# Reshaping a minibinder against a sulfurtransferase

The surface covered by this minibinder lies on a sulfurtransferase from an Omnitrophica bacterium, where the end of a helix runs through a loop into a strand. Charged side chains, hydrophobic groups and exposed backbone sit close together there.

The target, possibly one domain of a larger protein: MPKSFKEFVQEARESGIPEIDAKTLKEKMERGDRFVLIDVRDTEDRENGTIPGAIHLSKGKLELKIADEISDPKEEIVLHCGGGSRSLLAAKSLREMGYENVTSLAGGYRGWKELQ

The 77-residue starting binder: GRRVRLRIVVDGLDPSGRSPIRATIFAEREPDGRTDVRVLIRRASGEIEFYAFIKRVPDPRLRALAREARRRVRRAQ

Backbone model:
């Protein structure tokens, strides 16, 4: 039987990908922390709103395009999607590529919007 | 030093003239003479209206970015 999506996401979480919530992301912005925020949602999902300052690299293009945006493997990267599951998978993928400081936003855009 | 950090805060009102907002510019000067800039515009409610990270901004453009942030913030009287 193929692994369920839920199981696959849980494995990414258990592999040690750090997560932060929307309150922490807002605090990072307010402190002026140096990081890059990446929205991995599909283009149509962004029609109902975006997190300020996020650059858009859809999950289907992320690994192909990331080096055009980020050349320093030590750069802090925060990835988000709609709810936090796809961004966990994306973070694990970038970690495997050699990006050393990759974090997923728990709750995604929805959690951010609710905090506002 | 390796980096020089500067924080510039402009308090004012939103374009309607009624609601307090704050623009904050965080600038970190790199050894090569260029500046990494983060701009944050926040409402009194706590809502972040605008956030941007711009790497390697030359000094003349830093003034232009500060001016743009001011256009988003109306001066308090």

All structures and outcomes here were computed from models of the interface, and none was measured. Each step made one or more swaps in the baseline, the best binder so far.

## 1. p.Glu30Asp

Binder Glu30, on the second strand, formed a salt bridge with target Arg34. Shortening it to aspartate left predicted stability about the same, and the swap was not kept. Aspartate made the same bridge, suggesting that either acid could reach.

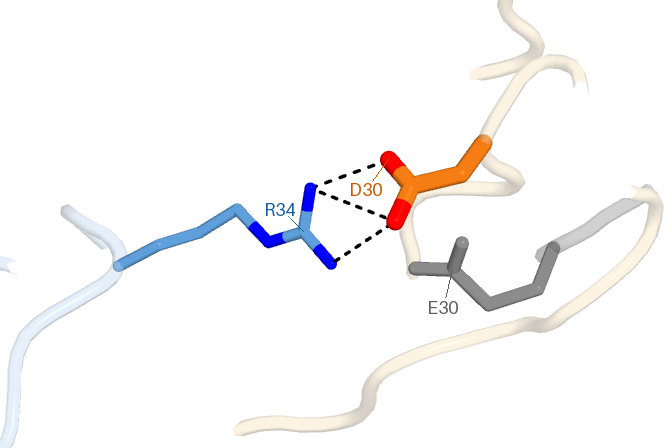
Binder p.Glu30Asp beside target Arg34, with the old side chain gray, the new one orange and the target blue. Throughout, dashed lines are the polar contacts of just the one model drawn; the description keeps to bonds found in a majority of the models.

## 2. p.Arg5Ser + p.Arg38His + p.Leu40Ile

Binder Arg5 and Arg38 hydrogen-bonded to the backbone of target Gly32, with Arg38 also reaching target Asp33. Binder Leu40 rested against target Met29 and Glu30. Together, the swaps were predicted to destabilize the complex. No reliable pose emerged, perhaps because the shorter replacements for arginine could not reach the loop.

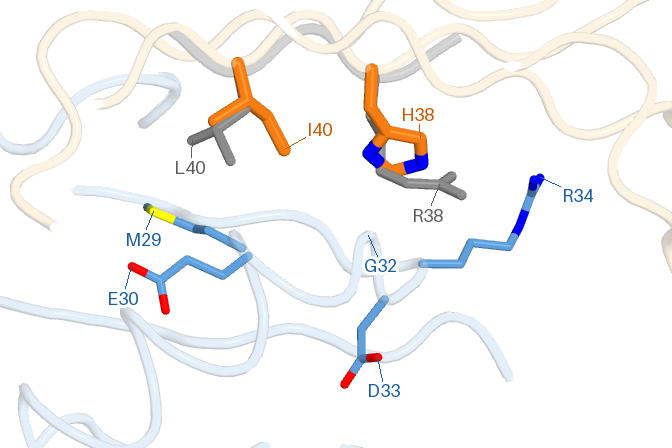
Binder p.Arg38His + p.Leu40Ile, overlaid on the baseline pose near target Met29, Gly32 and Asp33.

## 3. p.Glu30Gln + p.Leu40Asn + p.Glu47Asn

Binder Glu30 paired with target Arg34, binder Leu40 covered target Met29 and Glu30, and binder Glu47 grazed target Lys26 and Gln116. The modelled complex became less stable, and its geometry was uncertain. Losing a charge or a hydrophobic contact could each have contributed.

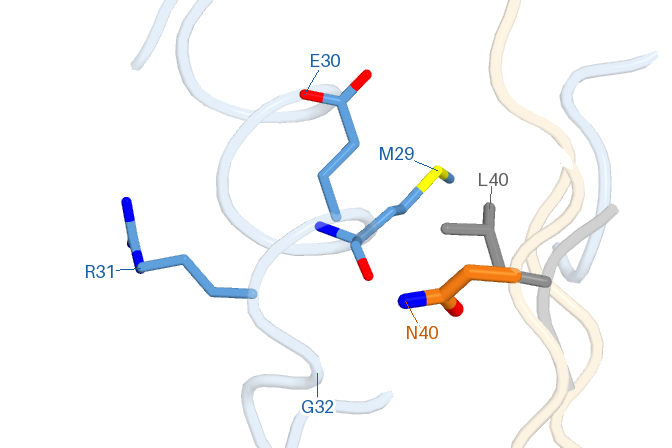
Binder p.Leu40Asn, overlaid on the baseline pose near target Met29 and Glu30.

## 4. p.Lys55Leu

Lys55, in a binder loop, bridged to target Glu75 but also sat near the positive target Arg34. Leucine was predicted to destabilize the complex. The binder could not be placed reliably, though losing the bridge may have outweighed any relief from repulsion.

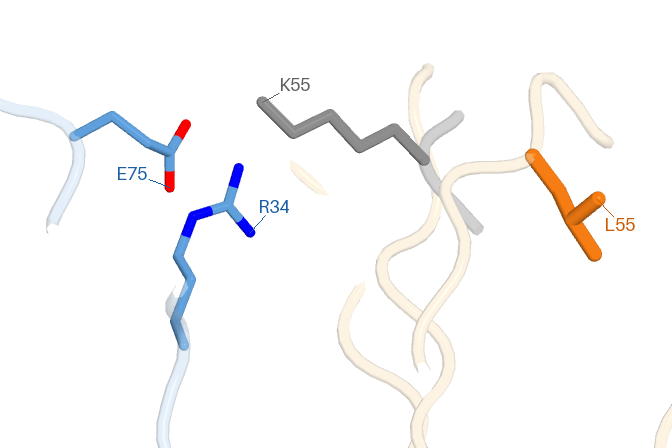
Binder p.Lys55Leu, overlaid on the baseline pose near target Arg34 and Glu75.

## 5. p.Phe26Met + p.Arg38Phe + p.Phe50Trp

Binder Phe26 lay against target Arg31 and Gly32, binder Arg38 bonded to the target loop's backbone, and binder Phe50 brushed target Pro52. Predicted stability fell, with no dependable pose. Phenylalanine cannot donate arginine's hydrogen bonds, but that was only one possible cause.

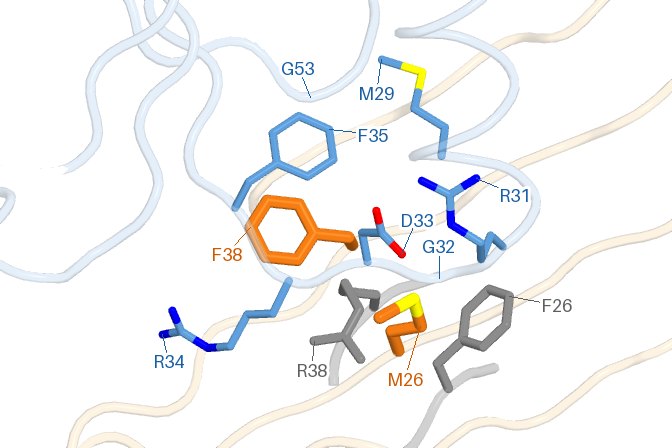
Binder p.Phe26Met + p.Arg38Phe near target Arg31, Gly32, Asp33 and Arg34.

## 6. p.Phe26Tyr

This swap added a hydroxyl to the binder ring covering target Arg31 and Gly32. It was predicted to destabilize the complex. The new contacts were uncertain, but the site may have had little room for an extra polar group.

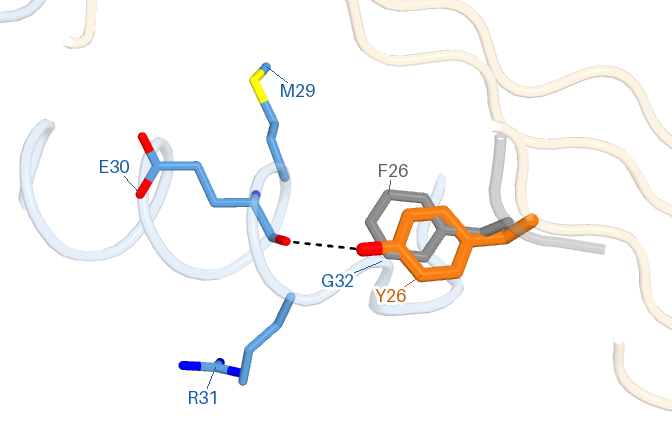
Binder p.Phe26Tyr near target Arg31 and Gly32.

## 7. p.Phe26Leu

The same ring over target Arg31 and Gly32 gave way to a smaller hydrophobic side chain. The computed complex lost stability and had no clear arrangement. Alongside tyrosine's result, this suggested a preference for a flat, unsubstituted ring.

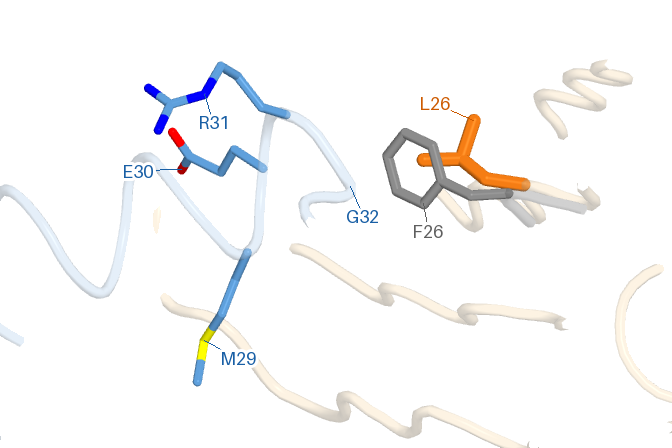
Binder p.Phe26Leu near target Arg31 and Gly32.

## 8. p.Arg43Tyr

Arg43, on the binder's third strand, had no consistent contact with the target. Tyrosine was predicted to stabilize the complex greatly, and this design became the baseline.

Tyr43 made no lasting contact either, but the binder shifted. Binder Glu49 gained packing against target Pro52, and binder Phe50 against target Met29. Binder Arg5 lost its hydrogen bond, and binder Tyr51 left target Met29. The charge of binder Arg38 no longer crowded target Arg34, although the binder's own Arg34 now approached it. The benefit was probably indirect, and the contacts did not explain why the binder moved.

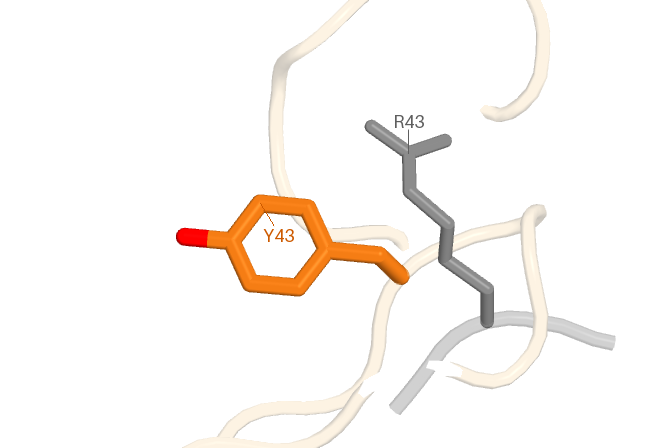
Binder p.Arg43Tyr, with no target residue close enough to be drawn.

## 9. p.Arg42Gln + p.Ile48Arg + p.Tyr51Leu

In the new baseline, binder Arg42 bridged to target Glu30, binder Ile48 nestled among target Lys26, Met29 and Trp112, and binder Tyr51 touched target Gly53. A large destabilization was predicted, with no trustworthy pose. Removing a salt bridge while putting charge into a hydrophobic contact plausibly contributed.

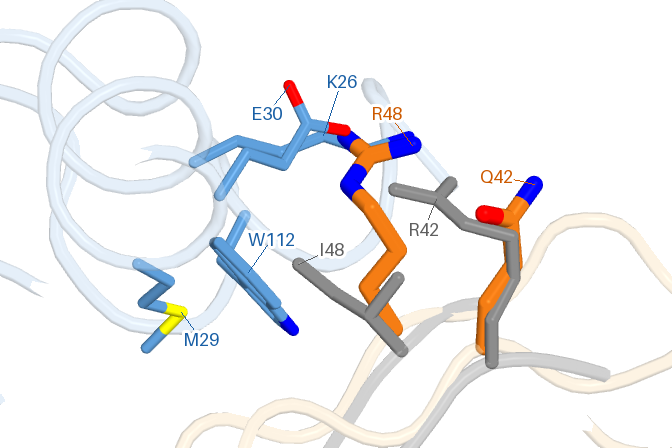
Binder p.Arg42Gln + p.Ile48Arg, overlaid on the baseline pose near target Lys26, Met29, Glu30 and Trp112.

## 10. p.Phe50Tyr

Phe50, on the binder's fourth strand, packed against target Met29, Gly32 and Phe35. Tyrosine lowered the complex's predicted stability. It hydrogen-bonded to the backbone of target Asp33 but lost contact with Gly32. The bond may not have repaid the lost packing and the cost of stripping water from a hydroxyl.

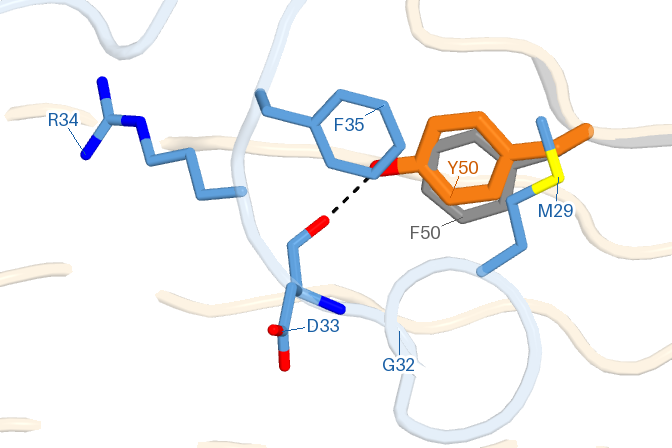
Binder p.Phe50Tyr near target Met29, Gly32, Asp33 and Phe35.

## 11. p.Phe50Ile

Here isoleucine replaced the binder ring lying against target Met29, Gly32 and Phe35. The swap was predicted to destabilize the complex severely, leaving the pose unresolved. A short, branched side chain probably could not span the patch as either aromatic ring had.

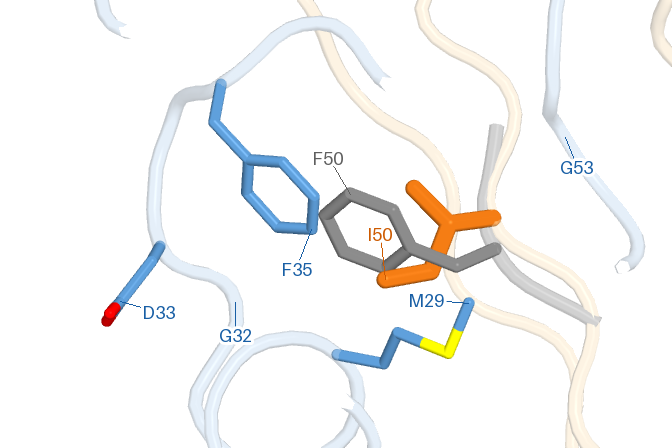
Binder p.Phe50Ile near target Met29, Gly32 and Phe35.

## 12. p.Ile48Leu + p.Phe50Tyr + p.Phe53Leu

Binder Ile48 and Phe50 shared target Met29, while binder Phe53 covered target Val36 and Ile55. Modelled stability dropped sharply. Binder Leu48 touched target Lys26 and Glu30, losing Met29 and Trp112, and binder Leu53 kept only target Ile55. Binder Tyr50 bonded to the backbone of target Asp33 and Pro52, the latter through its own backbone. Thinner packing probably outweighed those bonds, and binder Arg38 again brought its charge near target Arg34.

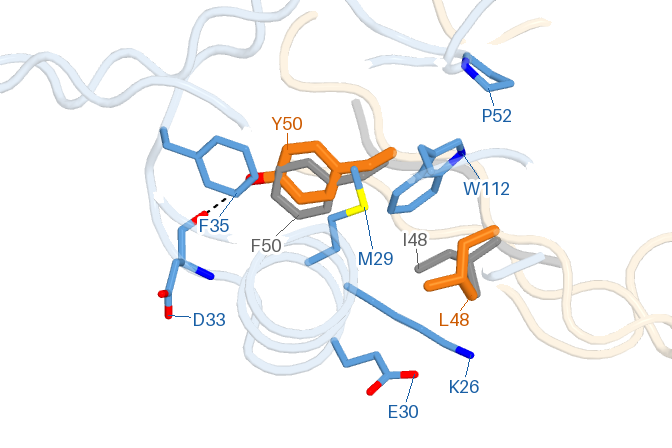
Binder p.Ile48Leu + p.Phe50Tyr near target Lys26, Met29, Asp33, Pro52 and Trp112.

## 13. p.Phe26Leu

This swap returned on the Tyr43 baseline, where binder Phe26 still covered target Arg31 and Gly32. It was again predicted to destabilize the complex. Leucine reached only target Gly32, and binder Arg38 lost its hold on target Asp33, hinting that the ring also supported its neighbor.

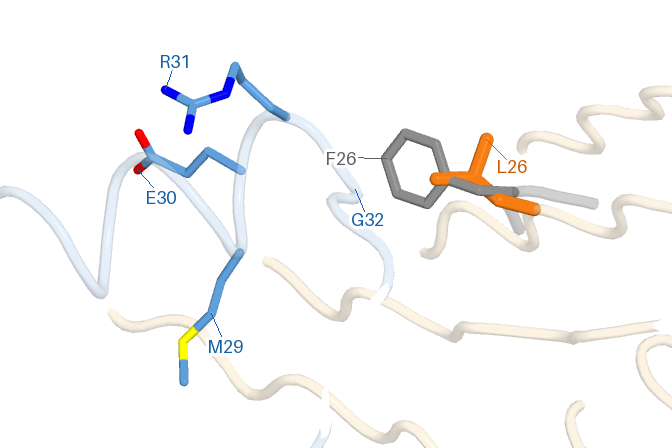
Binder p.Phe26Leu beside target Met29 through Gly32.

## 14. p.Arg42Glu + p.Phe50Tyr + p.Phe53Leu

Binder Arg42 paired with target Glu30, while the two phenylalanines covered the target patches around Phe35 and Val36. The prediction was a far less stable complex. Binder Glu42 made no steady contact, plausibly repelled by target Glu30. Binder Tyr50 again traded target Gly32 for Asp33, and binder Leu53 lost target Val36, so the cost may have been shared.

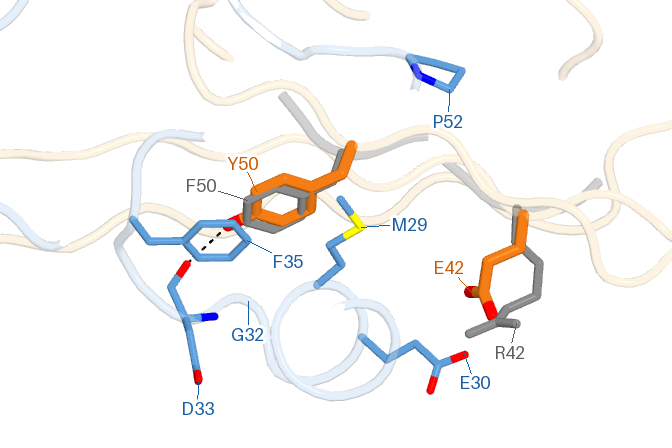
Binder p.Arg42Glu + p.Phe50Tyr near target Met29, Glu30, Asp33 and Phe35.

## 15. p.Ile48Glu

Binder Ile48 sat against target Lys26, Met29 and Trp112. Glutamate was predicted to destabilize the complex greatly, and no convincing pose remained. Despite the nearby lysine, this site appeared to favor hydrophobic packing over charge pairing.

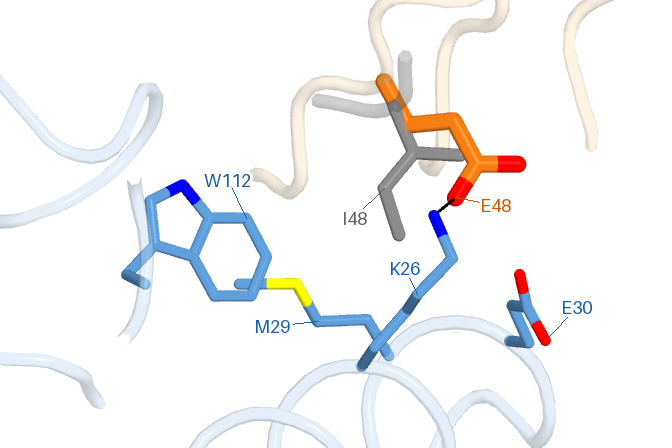
Binder p.Ile48Glu near target Lys26, Met29 and Trp112.

## 16. p.Arg42Gln

Binder Arg42, the salt-bridge partner of target Glu30, became a neutral amide. The computed complex was less stable. Glutamine only grazed that glutamate, suggesting that arginine's charge, reach or both mattered.

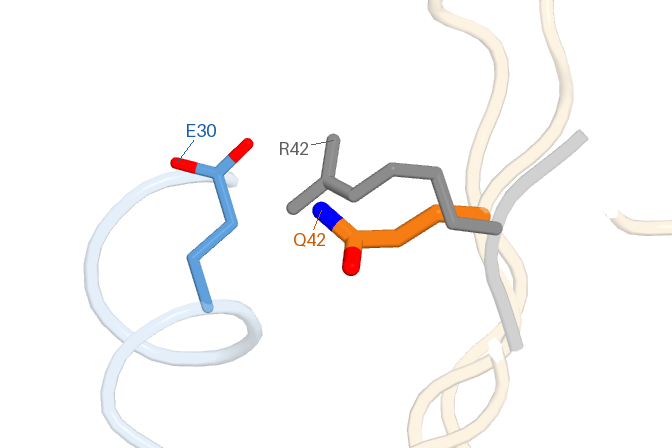
Binder p.Arg42Gln beside target Glu30.

## 17. p.Phe26Tyr + p.Arg38Leu + p.Leu40Trp

These three binder residues together covered target Met29 through Arg34. Strong destabilization was predicted, and the binder's placement was unclear. Added bulk and lost hydrogen bonds were plausible causes, but could not be separated.

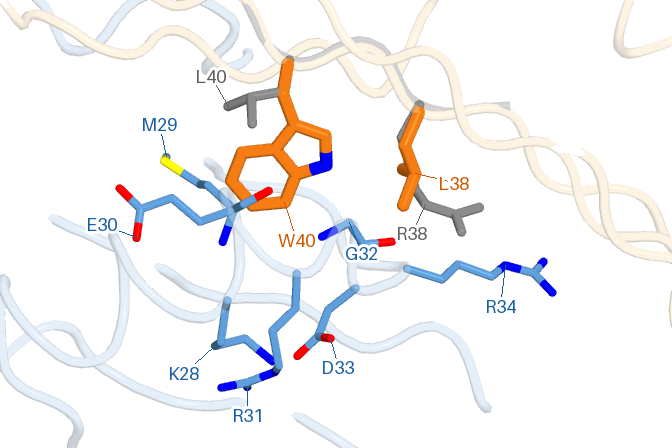
Binder p.Arg38Leu + p.Leu40Trp, overlaid on the baseline pose near target Met29 through Arg34.

## 18. p.Glu30Asp + p.Asp36Ser + p.Arg56His

In this baseline, binder Glu30 only skimmed target Arg34, binder Asp36 formed a salt bridge with it, and binder Arg56 leaned on target Ile55. The combination was predicted to stabilize the complex, and all three swaps were kept.

Binder Asp30 took over the bridge, while binder Ser36 retained packing against target Arg34. Binder His56 scarcely reached target Ile55, and binder Arg38 lost its hydrogen bond to target Asp33. The Arg34 residues of the two chains no longer crowded each other, so reduced repulsion may have helped. No single swap could be credited.

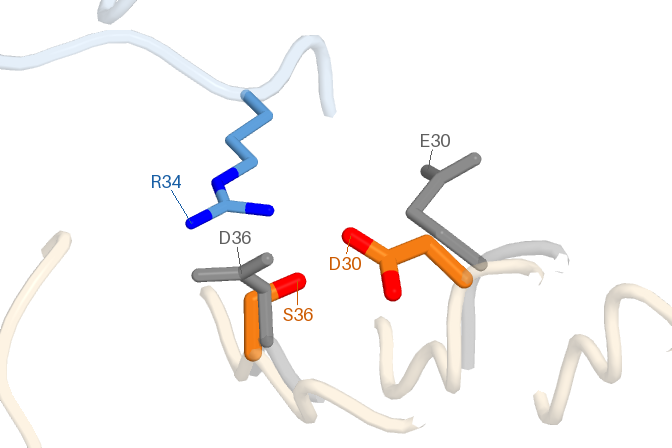
Binder p.Glu30Asp + p.Asp36Ser beside target Arg34.

## What this target asks of a binder

The best design carried p.Glu30Asp + p.Asp36Ser + p.Arg43Tyr + p.Arg56His. Its interface was confidently modelled, and the complex was predicted to be far more stable than at the start.

Its sequence: GRRVRLRIVVDGLDPSGRSPIRATIFAERDPDGRTSVRVLIRYASGEIEFYAFIKHVPDPRLRALAREARRRVRRAQ

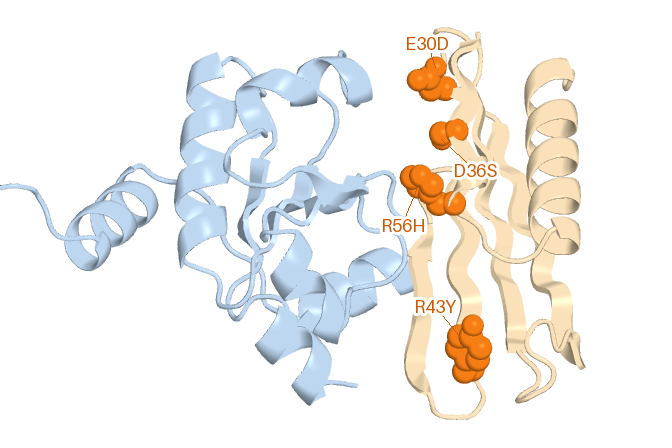
The whole final complex, with the target pale blue, the binder pale orange and side chains that differ from the start as orange spheres.

The predictions favored a hydrophobic center, with binder Leu40, Ile48 and Phe50 gathered around target Met29. Ile48 also reached target Trp112, and Phe50 reached target Phe35. Binder Phe26 covered target Arg31 and Gly32, binder Phe53 covered target Val36 and Ile55, and binder Arg38 bonded to the target loop's backbone. Single swaps supported phenylalanine at binder positions 26 and 50 and isoleucine at 48, whereas 38, 40 and 53 changed only in combinations.

Around that center, the favored design paired opposite charges: binder Arg42 with target Glu30, binder Asp30 with target Arg34, and binder Arg34 with target Asp72. Tyrosine was also preferred at binder position 43, apparently for its effect on the pose.

On the binder, the models argued against shrinking or hydroxylating the rings at 26 and 50, placing a charge at 48, or removing the positive charge at 42.